# Substitutions in a minibinder against a putative pre-16S rRNA nuclease

The target is a putative pre-16S rRNA nuclease from Gammaproteobacteria, or possibly one domain of it. Its binding site spans two helical stretches, a strand and adjoining loops, and mixes hydrophobic with charged and polar side chains.

Target sequence: MTTQTQTALGFDYGRKRIGIAIGQTLTQTARALNILPARDGKPQWHEVEKLIREWRPDLLIVGLPLHMDGSEHQITIEARRFSRQLEGRYRLPVILQDERLSSWAVEQALKTSPKTETSGKIDHLSAQLIVQDWLQTQTTKEDDE

Starting binder, 67 residues with two helices at the interface: SEELEQMVVKIIVAFLRKFRKMYKRLLKQAKEAKSGEEKKKIKRKIKTLKKGAVDFVKAVLEAADNQ

Predicted starting complex, target first:
């Protein structure tokens, strides 16, 4: 299935902002692209469509923001709805990527660091981490977890 | 530099994937623990693991910031 080069567009869904990153299996590298505003969880769909037309991804990735104990909360439900809307609108496969530990660890590290220099370097990291995590799953899926 | 940022992200992701695996395993063990004493030991391990993960991510980000 995955012997071909694939381009993935990833989303860090939020009610006020949606982070976006691009990744390619050939290079095994994710790159942050943009942060789109959202209004009470409503995406700017024409901006999402522009990105899909520009990058022509083979699949989409949505981060799944679970609680640390694995339970769901309201934003998890909204992220799942967003993933269904993506699939319905663009007819591309959508992967839900567990981001609970990466998002938590980075957020905690930011809270305890001087924020000016560190914040400027990692403001765009959230979506990038989601896509990079997915890329690295592709190279280790033969391993038992 | 974009190359440094990409390397930092890859290092963080590689570590967090291992942390996620260990964290999930410990959560399952705590849920299935048969005694309160066993559960306490597992919860202490989880606390130590979480602190270590935060410290590692912080160290990597600080090292990258000093480049």
């Amino acid at each position: 299935m995955t012997t071909q080069t694939q381009t993935a567009l990833g989303f860090d869904y939020g009610r006020k902002r949606i982070g976006i990153a691009i990744g390619q299996t050939l290079t095994q590298t994710a790159r942050a692209l943009n942060i789109l505003p959202a209004r009470d969880g409503k995406p700017q769909w024409h901006e999402v469509e522009k990105l899909i037309r520009e990058w022509r991804p083979d699949l989409l990735i949505v981060g799944l923001p679970l609680h640390m104990d694995g339970s769901e909360h309201q934003i998890t439900i909204e992220a799942r709805r967003f993933s269904r809307q993506l699939e319905g609108r663009y007819r591309l496969p959508v992967i839900l990527q567990d981001e609970r530990l990466s998002s938590w660890a980075v957020e905690q590290a930011l809270k305890t660091s001087p924020k000016t220099e560190t914040s400027g370097k990692i403001d765009h990291l959230s979506a990038q981490l989601i896509v990079q995590d997915w890329l690295q799953t592709q190279t280790t899926k033969e391993d038992d977890e | 530099s974009e190359e440094l940022e990409q390397m930092v992200v890859k290092i963080i992701v590689a570590f967090l994937r291992k942390f996620r695996k260990m964290y999930k395993r410990l959560l399952k063990q705590a849920k299935e623990a048969k005694s309160g004493e066993e559960k306490k030991k597992i919860k202490r391990k989880i606390k130590t693991l979480k602190k270590g993960a935060v410290d590692f991510v912080k160290a990597v980000l600080e090292a990258a910031d000093n480049q």

All structures and binding outcomes here are computed predictions, not measurements. Each variant is made from, and compared with, the best design so far, called the incumbent. Substitutions always refer to the binder.

## 1. K24Q and V54I

Lys24 lies near the target's like-charged Arg100, and Val54, in helix 2, packs against target Trp104 and Gln108. With K24Q and V54I in place, predicted binding stays level, and the starting design remains. Gln24 only grazes Arg100, while Ile54 adds target Ala109. Removing the like charge and enlarging the contact bring no evident benefit.

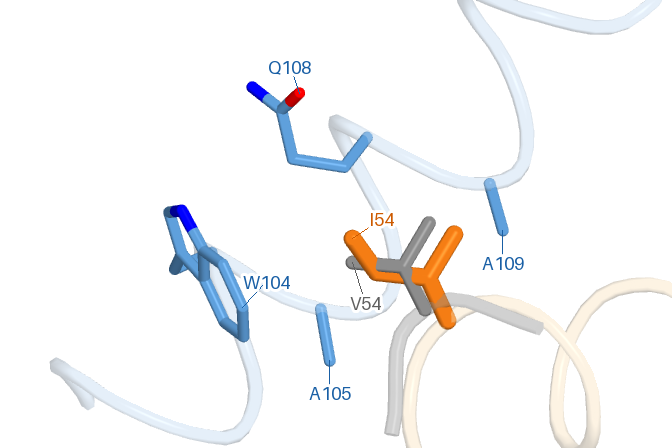
V54I beside target Trp104, Ala105, Gln108 and Ala109, with the old side chain gray, the new one orange and target residues blue. Dashes in these pictures mark polar contacts in a single prediction; the text goes by what most predictions agree on, which may be fewer bonds.

## 2. V9A, L16F and Y23L

In helix 1, Val9 touches target Gln128 and Gln132, and Leu16 touches target Ser102. Tyr23 packs against target Met68 and Leu101 and hydrogen-bonds to the Met68 backbone. The computed result is essentially unchanged binding, so the incumbent stays. Ala9 keeps only Gln128 and Leu23 only Leu101, while Phe16 adds target Leu101 and Ala105. Gains and losses may cancel.

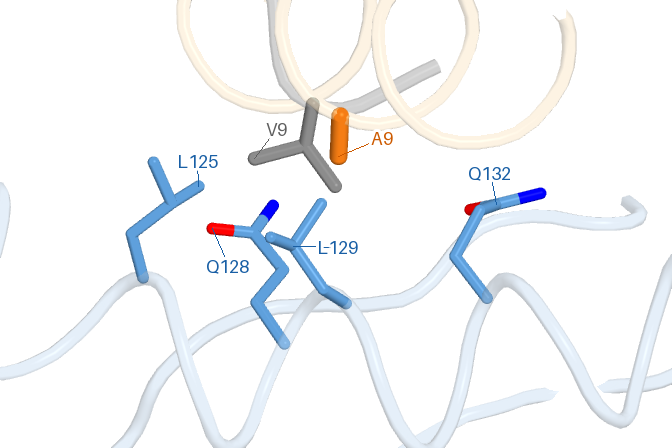
V9A with target Leu125, Gln128, Leu129 and Gln132.

## 3. Q6K, V13I and K58L

Gln6 rests on target Thr29, and Val13 on target Leu129, Gln132, Asp133 and Gln136. Lys58 touches target Ala109 and Thr112, hydrogen-bonding to the latter's backbone. Relative to the incumbent, the variant weakens the predicted association and is dropped. Ile13 keeps the same partners, but Leu58 cannot form the hydrogen bond and Lys6 shifts onto the target's positive Arg31. Either could be costly.

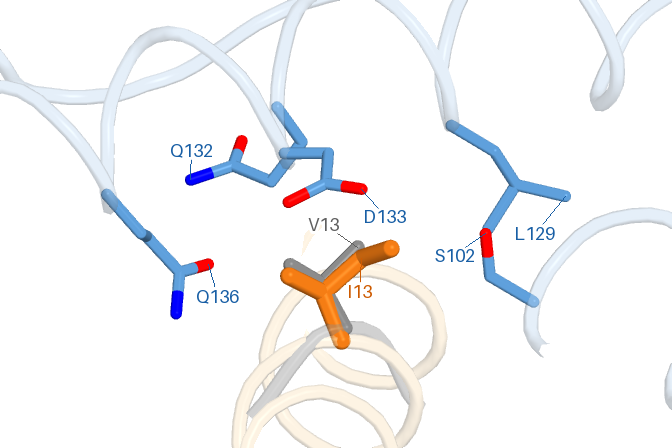
V13I with target Leu129, Gln132, Asp133 and Gln136.

## 4. Y23L and K41E

Tyr23 contacts target Met68 and Leu101, whereas Lys41 has no steady partner. With Y23L and K41E, predicted binding rises, and both are carried forward. Leu23 retains Leu101 and Glu41 stays off the interface, while binder Arg20 gains packing on target Asp98 and a hydrogen bond to the target's Arg100 backbone. The smaller leucine may let Arg20 settle, although Y23L brought no net gain in variant 2, and K41E may contribute.

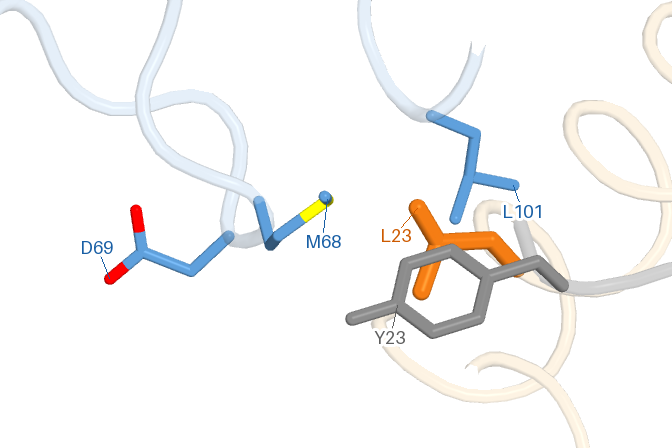
Y23L with target Met68, Asp69 and Leu101.

## 5. L27P and A53L

Leu27 packs against target Asp69, and Ala53 grazes target Ala105. The modelled outcome is poorer binding, and neither substitution is kept. Leu53 now packs on Ala105, but Pro27 loses steady contact, and binder Arg17 loses its packing and backbone hydrogen bond with target Asp133. Proline lacks a backbone NH and may distort helix 1.

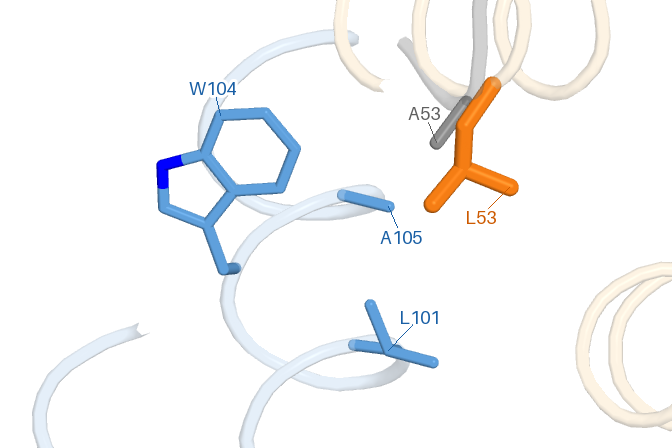
A53L with target Leu101, Trp104 and Ala105.

## 6. Q6A, R17K and L27A

Gln6 touches target Thr29 and Leu27 target Asp69. Arg17 forms a salt bridge with target Asp133, a hydrogen bond to target Thr137 and packing against target Gln136. The substitutions weaken the computed association, so the incumbent stands. Both alanines largely lose contact, and Lys17 leaves Asp133 to hydrogen-bond with the Gln136 backbone and target Thr140. Keeping the positive charge evidently does not preserve arginine's interactions.

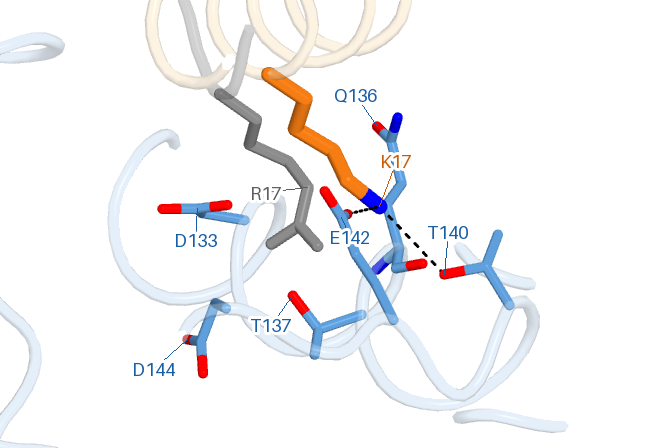
R17K with target Asp133, Gln136, Thr137 and Thr140.

## 7. L27N and D55N

Leu27 lies against target Asp69, while Asp55 has no steady target contact. With L27N and D55N, predicted binding rises, giving a new incumbent. Asn27 keeps Asp69 and hydrogen-bonds to the target's Met68 backbone, and binder Leu23 gains packing on Met68. An amide plausibly suits this loop's exposed backbone, though Asn55, still without a partner, could help indirectly.

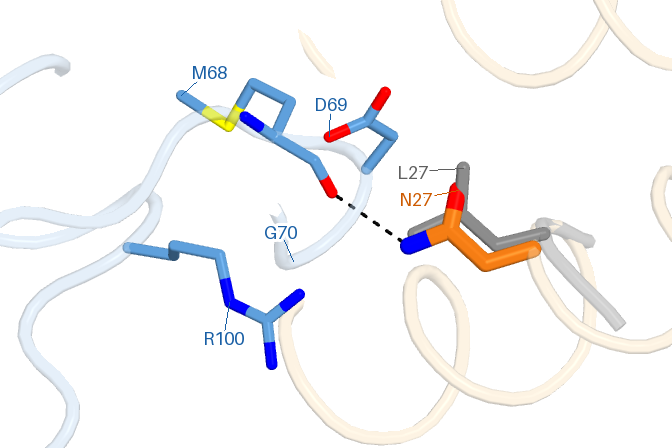
L27N with target Met68, Asp69, Gly70 and Arg100.

## 8. A14R, R17D and A53R

Ala14 grazes target Gln136, Ala53 grazes target Leu101 and Ala105, and Arg17 engages target Asp133, Gln136 and Thr137. The prediction is much poorer binding, and the variant is discarded. It cannot be placed reliably on the target, so its contacts are unknown. Asp17 may repel Asp133, and arginines may crowd spaces that held alanines.

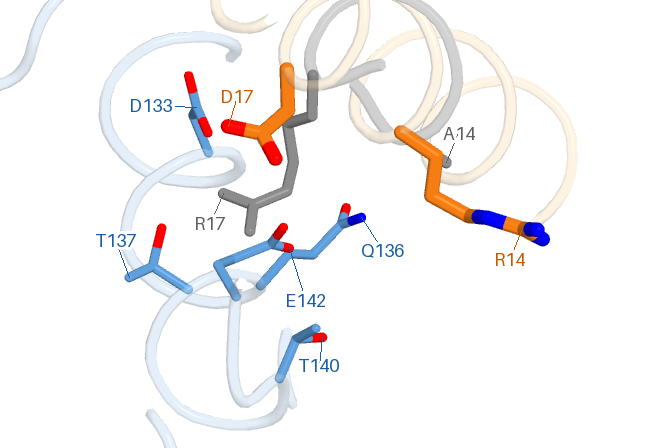
R17D and A14R, laid onto the earlier design's pose, near target Asp133, Gln136 and Thr137.

## 9. Q6A, L16F and V54I

Gln6 packs on target Thr29 and now hydrogen-bonds to the target's Ala30 backbone. Leu16 touches target Ser102, and Val54 target Trp104, Ala105, Gln108 and Ala109. Against the incumbent, which is retained, the predicted association weakens. Ala6 loses the hydrogen bond, Phe16 adds target Leu101 and Ala105, and Ile54 keeps only Trp104 and Gln108. Because L16F and V54I each appeared in neutral variants, Q6A is a plausible but unproven cause.

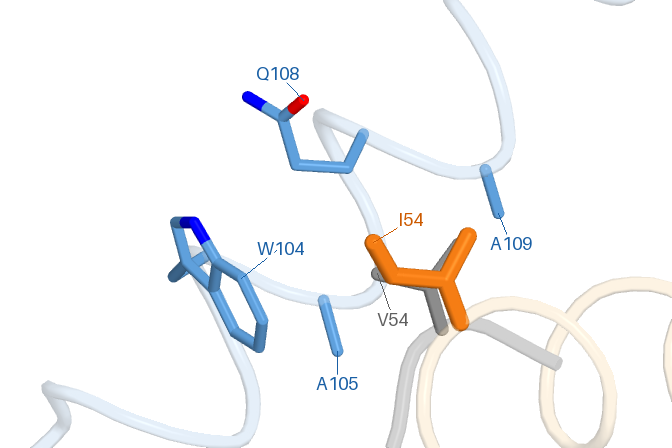
V54I with target Trp104, Ala105, Gln108 and Ala109.

## 10. A14S, F19A and K24D

Ala14 and Phe19 only brush target Gln136 and Leu101, respectively, and Lys24 faces target Arg100. With these substitutions, computed binding rises, and all three are adopted. Ser14 hydrogen-bonds to Gln136, Ala19 remains peripheral, and Asp24 forms a salt bridge with Arg100. Since neutral Gln24 brought no gain in variant 1, attraction may matter more than relief of repulsion, though the substitutions share the credit.

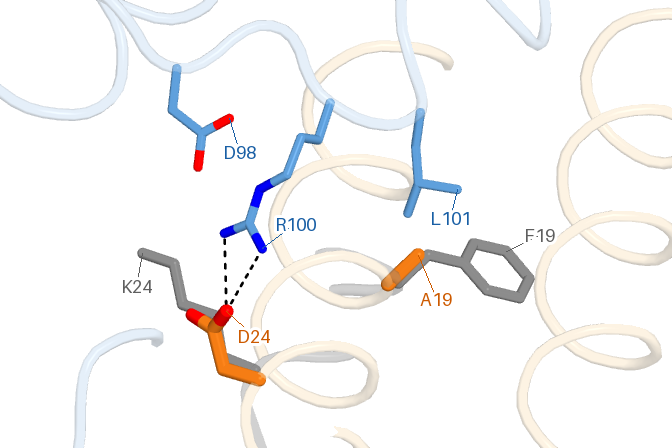
K24D and F19A with target Asp98, Arg100 and Leu101.

## 11. V9A, R17Q and V57T

Val9 touches target Gln128 and Gln132, and Val57 target Ala109. Arg17 packs on target Asp133, Gln136 and Thr137, with a salt bridge to Asp133. The modelled result is improved binding, and the variant becomes the incumbent. Gln17 hydrogen-bonds to Thr137 and to Asp133's side chain and backbone. Ala9 keeps Gln128, Thr57 adds target Ala105, and binder Leu61 gains target Leu110 and Leu125. Shorter side chains may let the helices seat better, with hydrogen bonds compensating for the lost salt bridge.

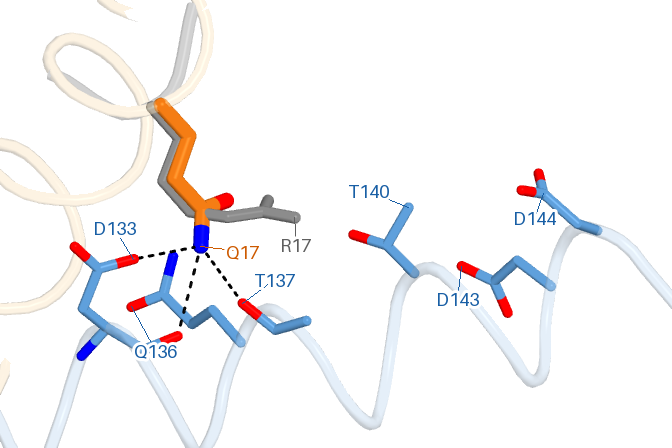
R17Q with target Asp133, Gln136, Thr137 and Thr140.

## 12. E2N and Q6M

Glu2 forms a salt bridge with target Arg31, and Gln6 packs on target Thr29. The pair leaves the predicted association about the same and is not kept. Asn2 loses steady contact, while Met6 still covers Thr29. The salt bridge seems dispensable, perhaps because it lies at the exposed helix end.

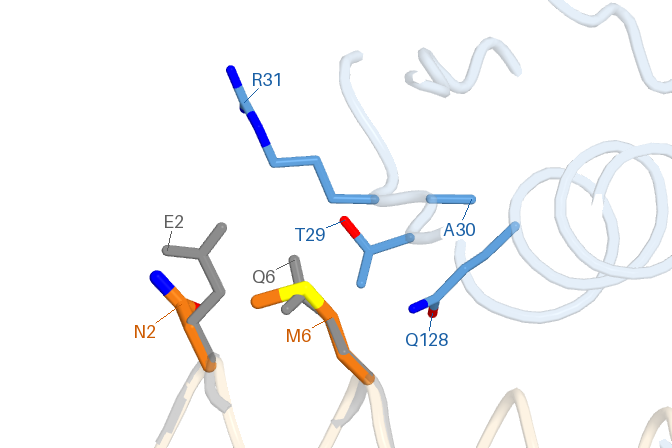
Q6M and E2N with target Thr29, Ala30, Arg31 and Gln128.

## 13. R20H and L23V

Arg20 packs on target Asp98 and Arg100, hydrogen-bonds to the Arg100 backbone and forms a salt bridge with target Asp133. Leu23 touches target Met68, Arg100 and Leu101. With R20H and L23V, predicted binding falls sharply, and the incumbent stays. His20 hydrogen-bonds to Asp98 and Arg100 but loses the salt bridge, and Val23 keeps only Met68. Both probably lack the reach this region needs.

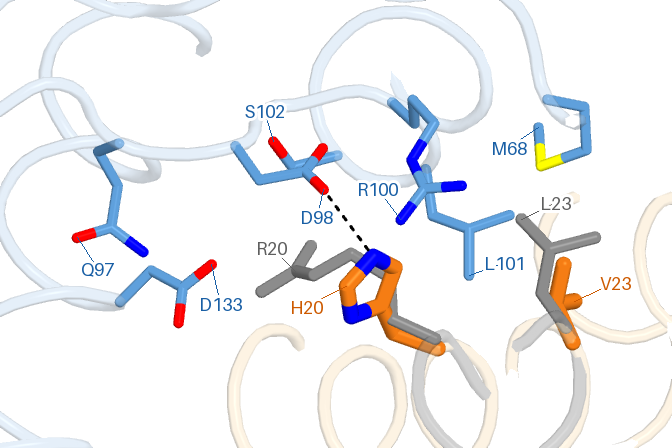
R20H and L23V with target Met68, Asp98, Arg100, Leu101 and Asp133.

## 14. E2R and K10Y

Glu2 pairs with target Arg31, and Lys10 packs on target Gln132. Computed binding is essentially unaffected, so neither substitution is retained. Arg2 packs against Arg31 despite their like charges, and Tyr10 moves to target Gln136. Tolerance of charge reversal again suggests that position 2 contributes little.

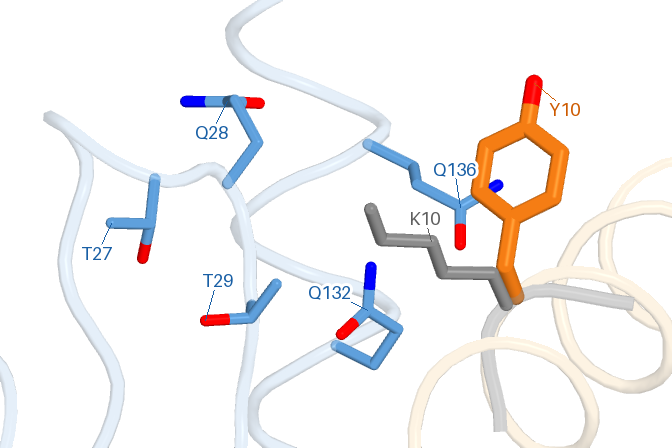
K10Y with target Thr29, Gln132 and Gln136.

## 15. Q17Y and K58R

Gln17 hydrogen-bonds to target Asp133 and Thr137, while Lys58 packs on target Ala109 and hydrogen-bonds to target Thr112. Relative to the incumbent, the variant weakens the predicted association and is set aside. Arg58 preserves lysine's contacts, but Tyr17 merely packs on Thr137 and target Thr140, and binder Ser14 loses its bond to target Gln136. The ring probably disrupts this polar network.

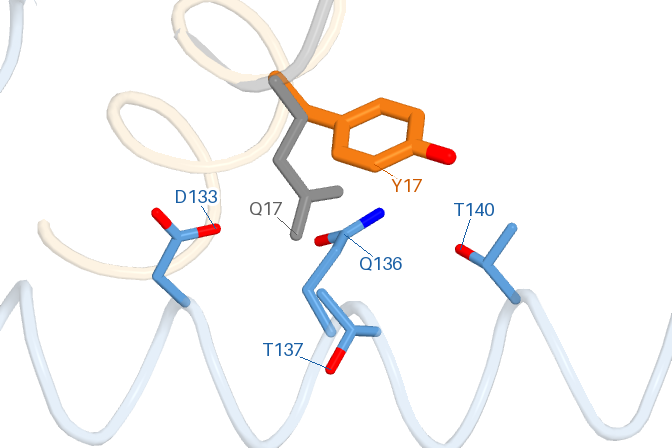
Q17Y with target Asp133, Gln136, Thr137 and Thr140.

## 16. E5K, A9Q and K51Q

Glu5 grazes target Gln128, Ala9 packs against it, and Lys51 has no steady partner. With these substitutions, modelled binding falls, and the incumbent holds. Lys5 and Gln51 make no steady contact, while Gln9 hydrogen-bonds to target Gln128, Gln132 and the Ala30 backbone. However, binder Ile12 loses target Leu129, and binder Glu2 loses target Arg31. The longer glutamine may gain its bonds by displacing helix 1.

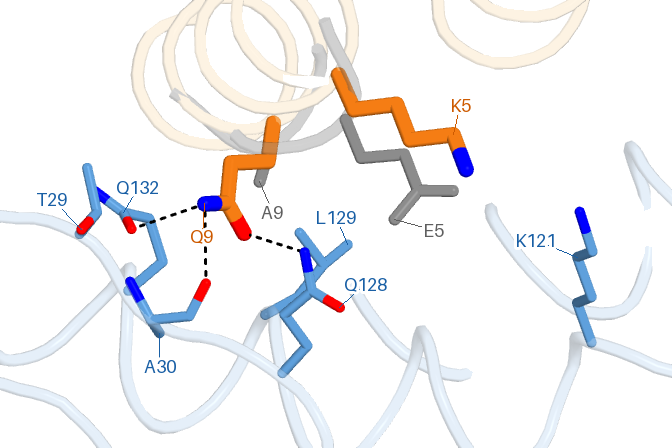
A9Q and E5K with target Ala30, Gln128, Leu129 and Gln132.

## 17. Q17R and N27K

Gln17 hydrogen-bonds to target Asp133 and Thr137, and Asn27 bonds to the target's Met68 backbone and packs on target Asp69. The prediction is poorer binding, and the variant is dropped. Arg17 regains the Asp133 salt bridge at the expense of glutamine's hydrogen bonds. Lys27 bonds to the Met68 and Asp69 backbones but approaches the target's positive Arg100, with which binder Leu23 loses contact. Either change could explain the decline.

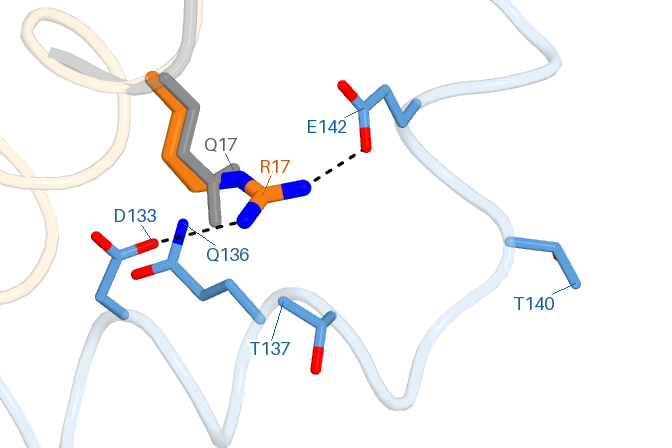
Q17R with target Asp133, Gln136, Thr137 and Thr140.

## The final design and what the target favors

The best design is variant 11, which carries V9A, A14S, R17Q, F19A, Y23L, K24D, L27N, K41E, D55N and V57T. It is predicted to bind far better than the start, with a confidently modelled interface.

Final sequence: SEELEQMVAKIIVSFLQKARKMLDRLNKQAKEAKSGEEKKEIKRKIKTLKKGAVNFTKAVLEAADNQ

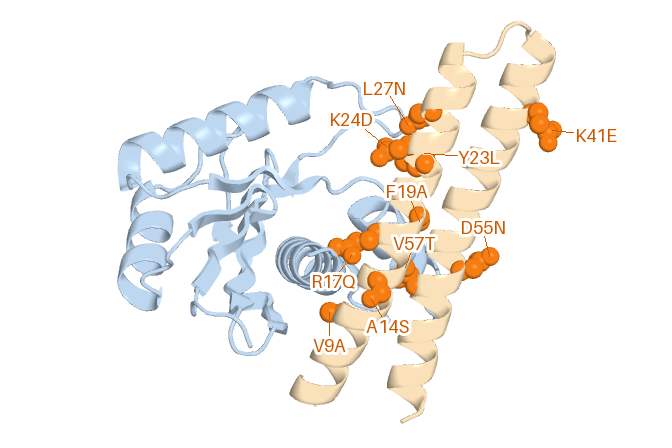
The final complex, with the target pale blue, the binder pale orange and side chains that differ from the start as orange spheres.

Because substitutions were tested in groups, preferences at single positions are inferences. Along helix 1, the predictions favor a small residue at position 9, hydrophobic Ile12 and Val13 against target Leu129, and neutral hydrogen-bonding side chains at 14 and 17 for target Gln136, Asp133 and Thr137. They also favor Arg20 reaching between target Asp98 and Asp133, Leu23 against target Met68 and Leu101, an acid at 24 opposite target Arg100, and an amide at 27 beside the target's Met68 backbone.

On helix 2, the favored design places compact Val54 and Thr57 along the target's Trp104–Ala109 stretch, a long hydrogen-bond donor at 58 by target Thr112, and Leu61 against target Leu110 and Leu125. Positions 2 and 10 appear tolerant.

The predictions argue against shortening positions 20 and 23 together, placing an acid or aromatic ring at 17, or putting proline at 27. They also disfavor alanine at 6 and bulk at 9 or 53, where added contacts can coincide with losses elsewhere.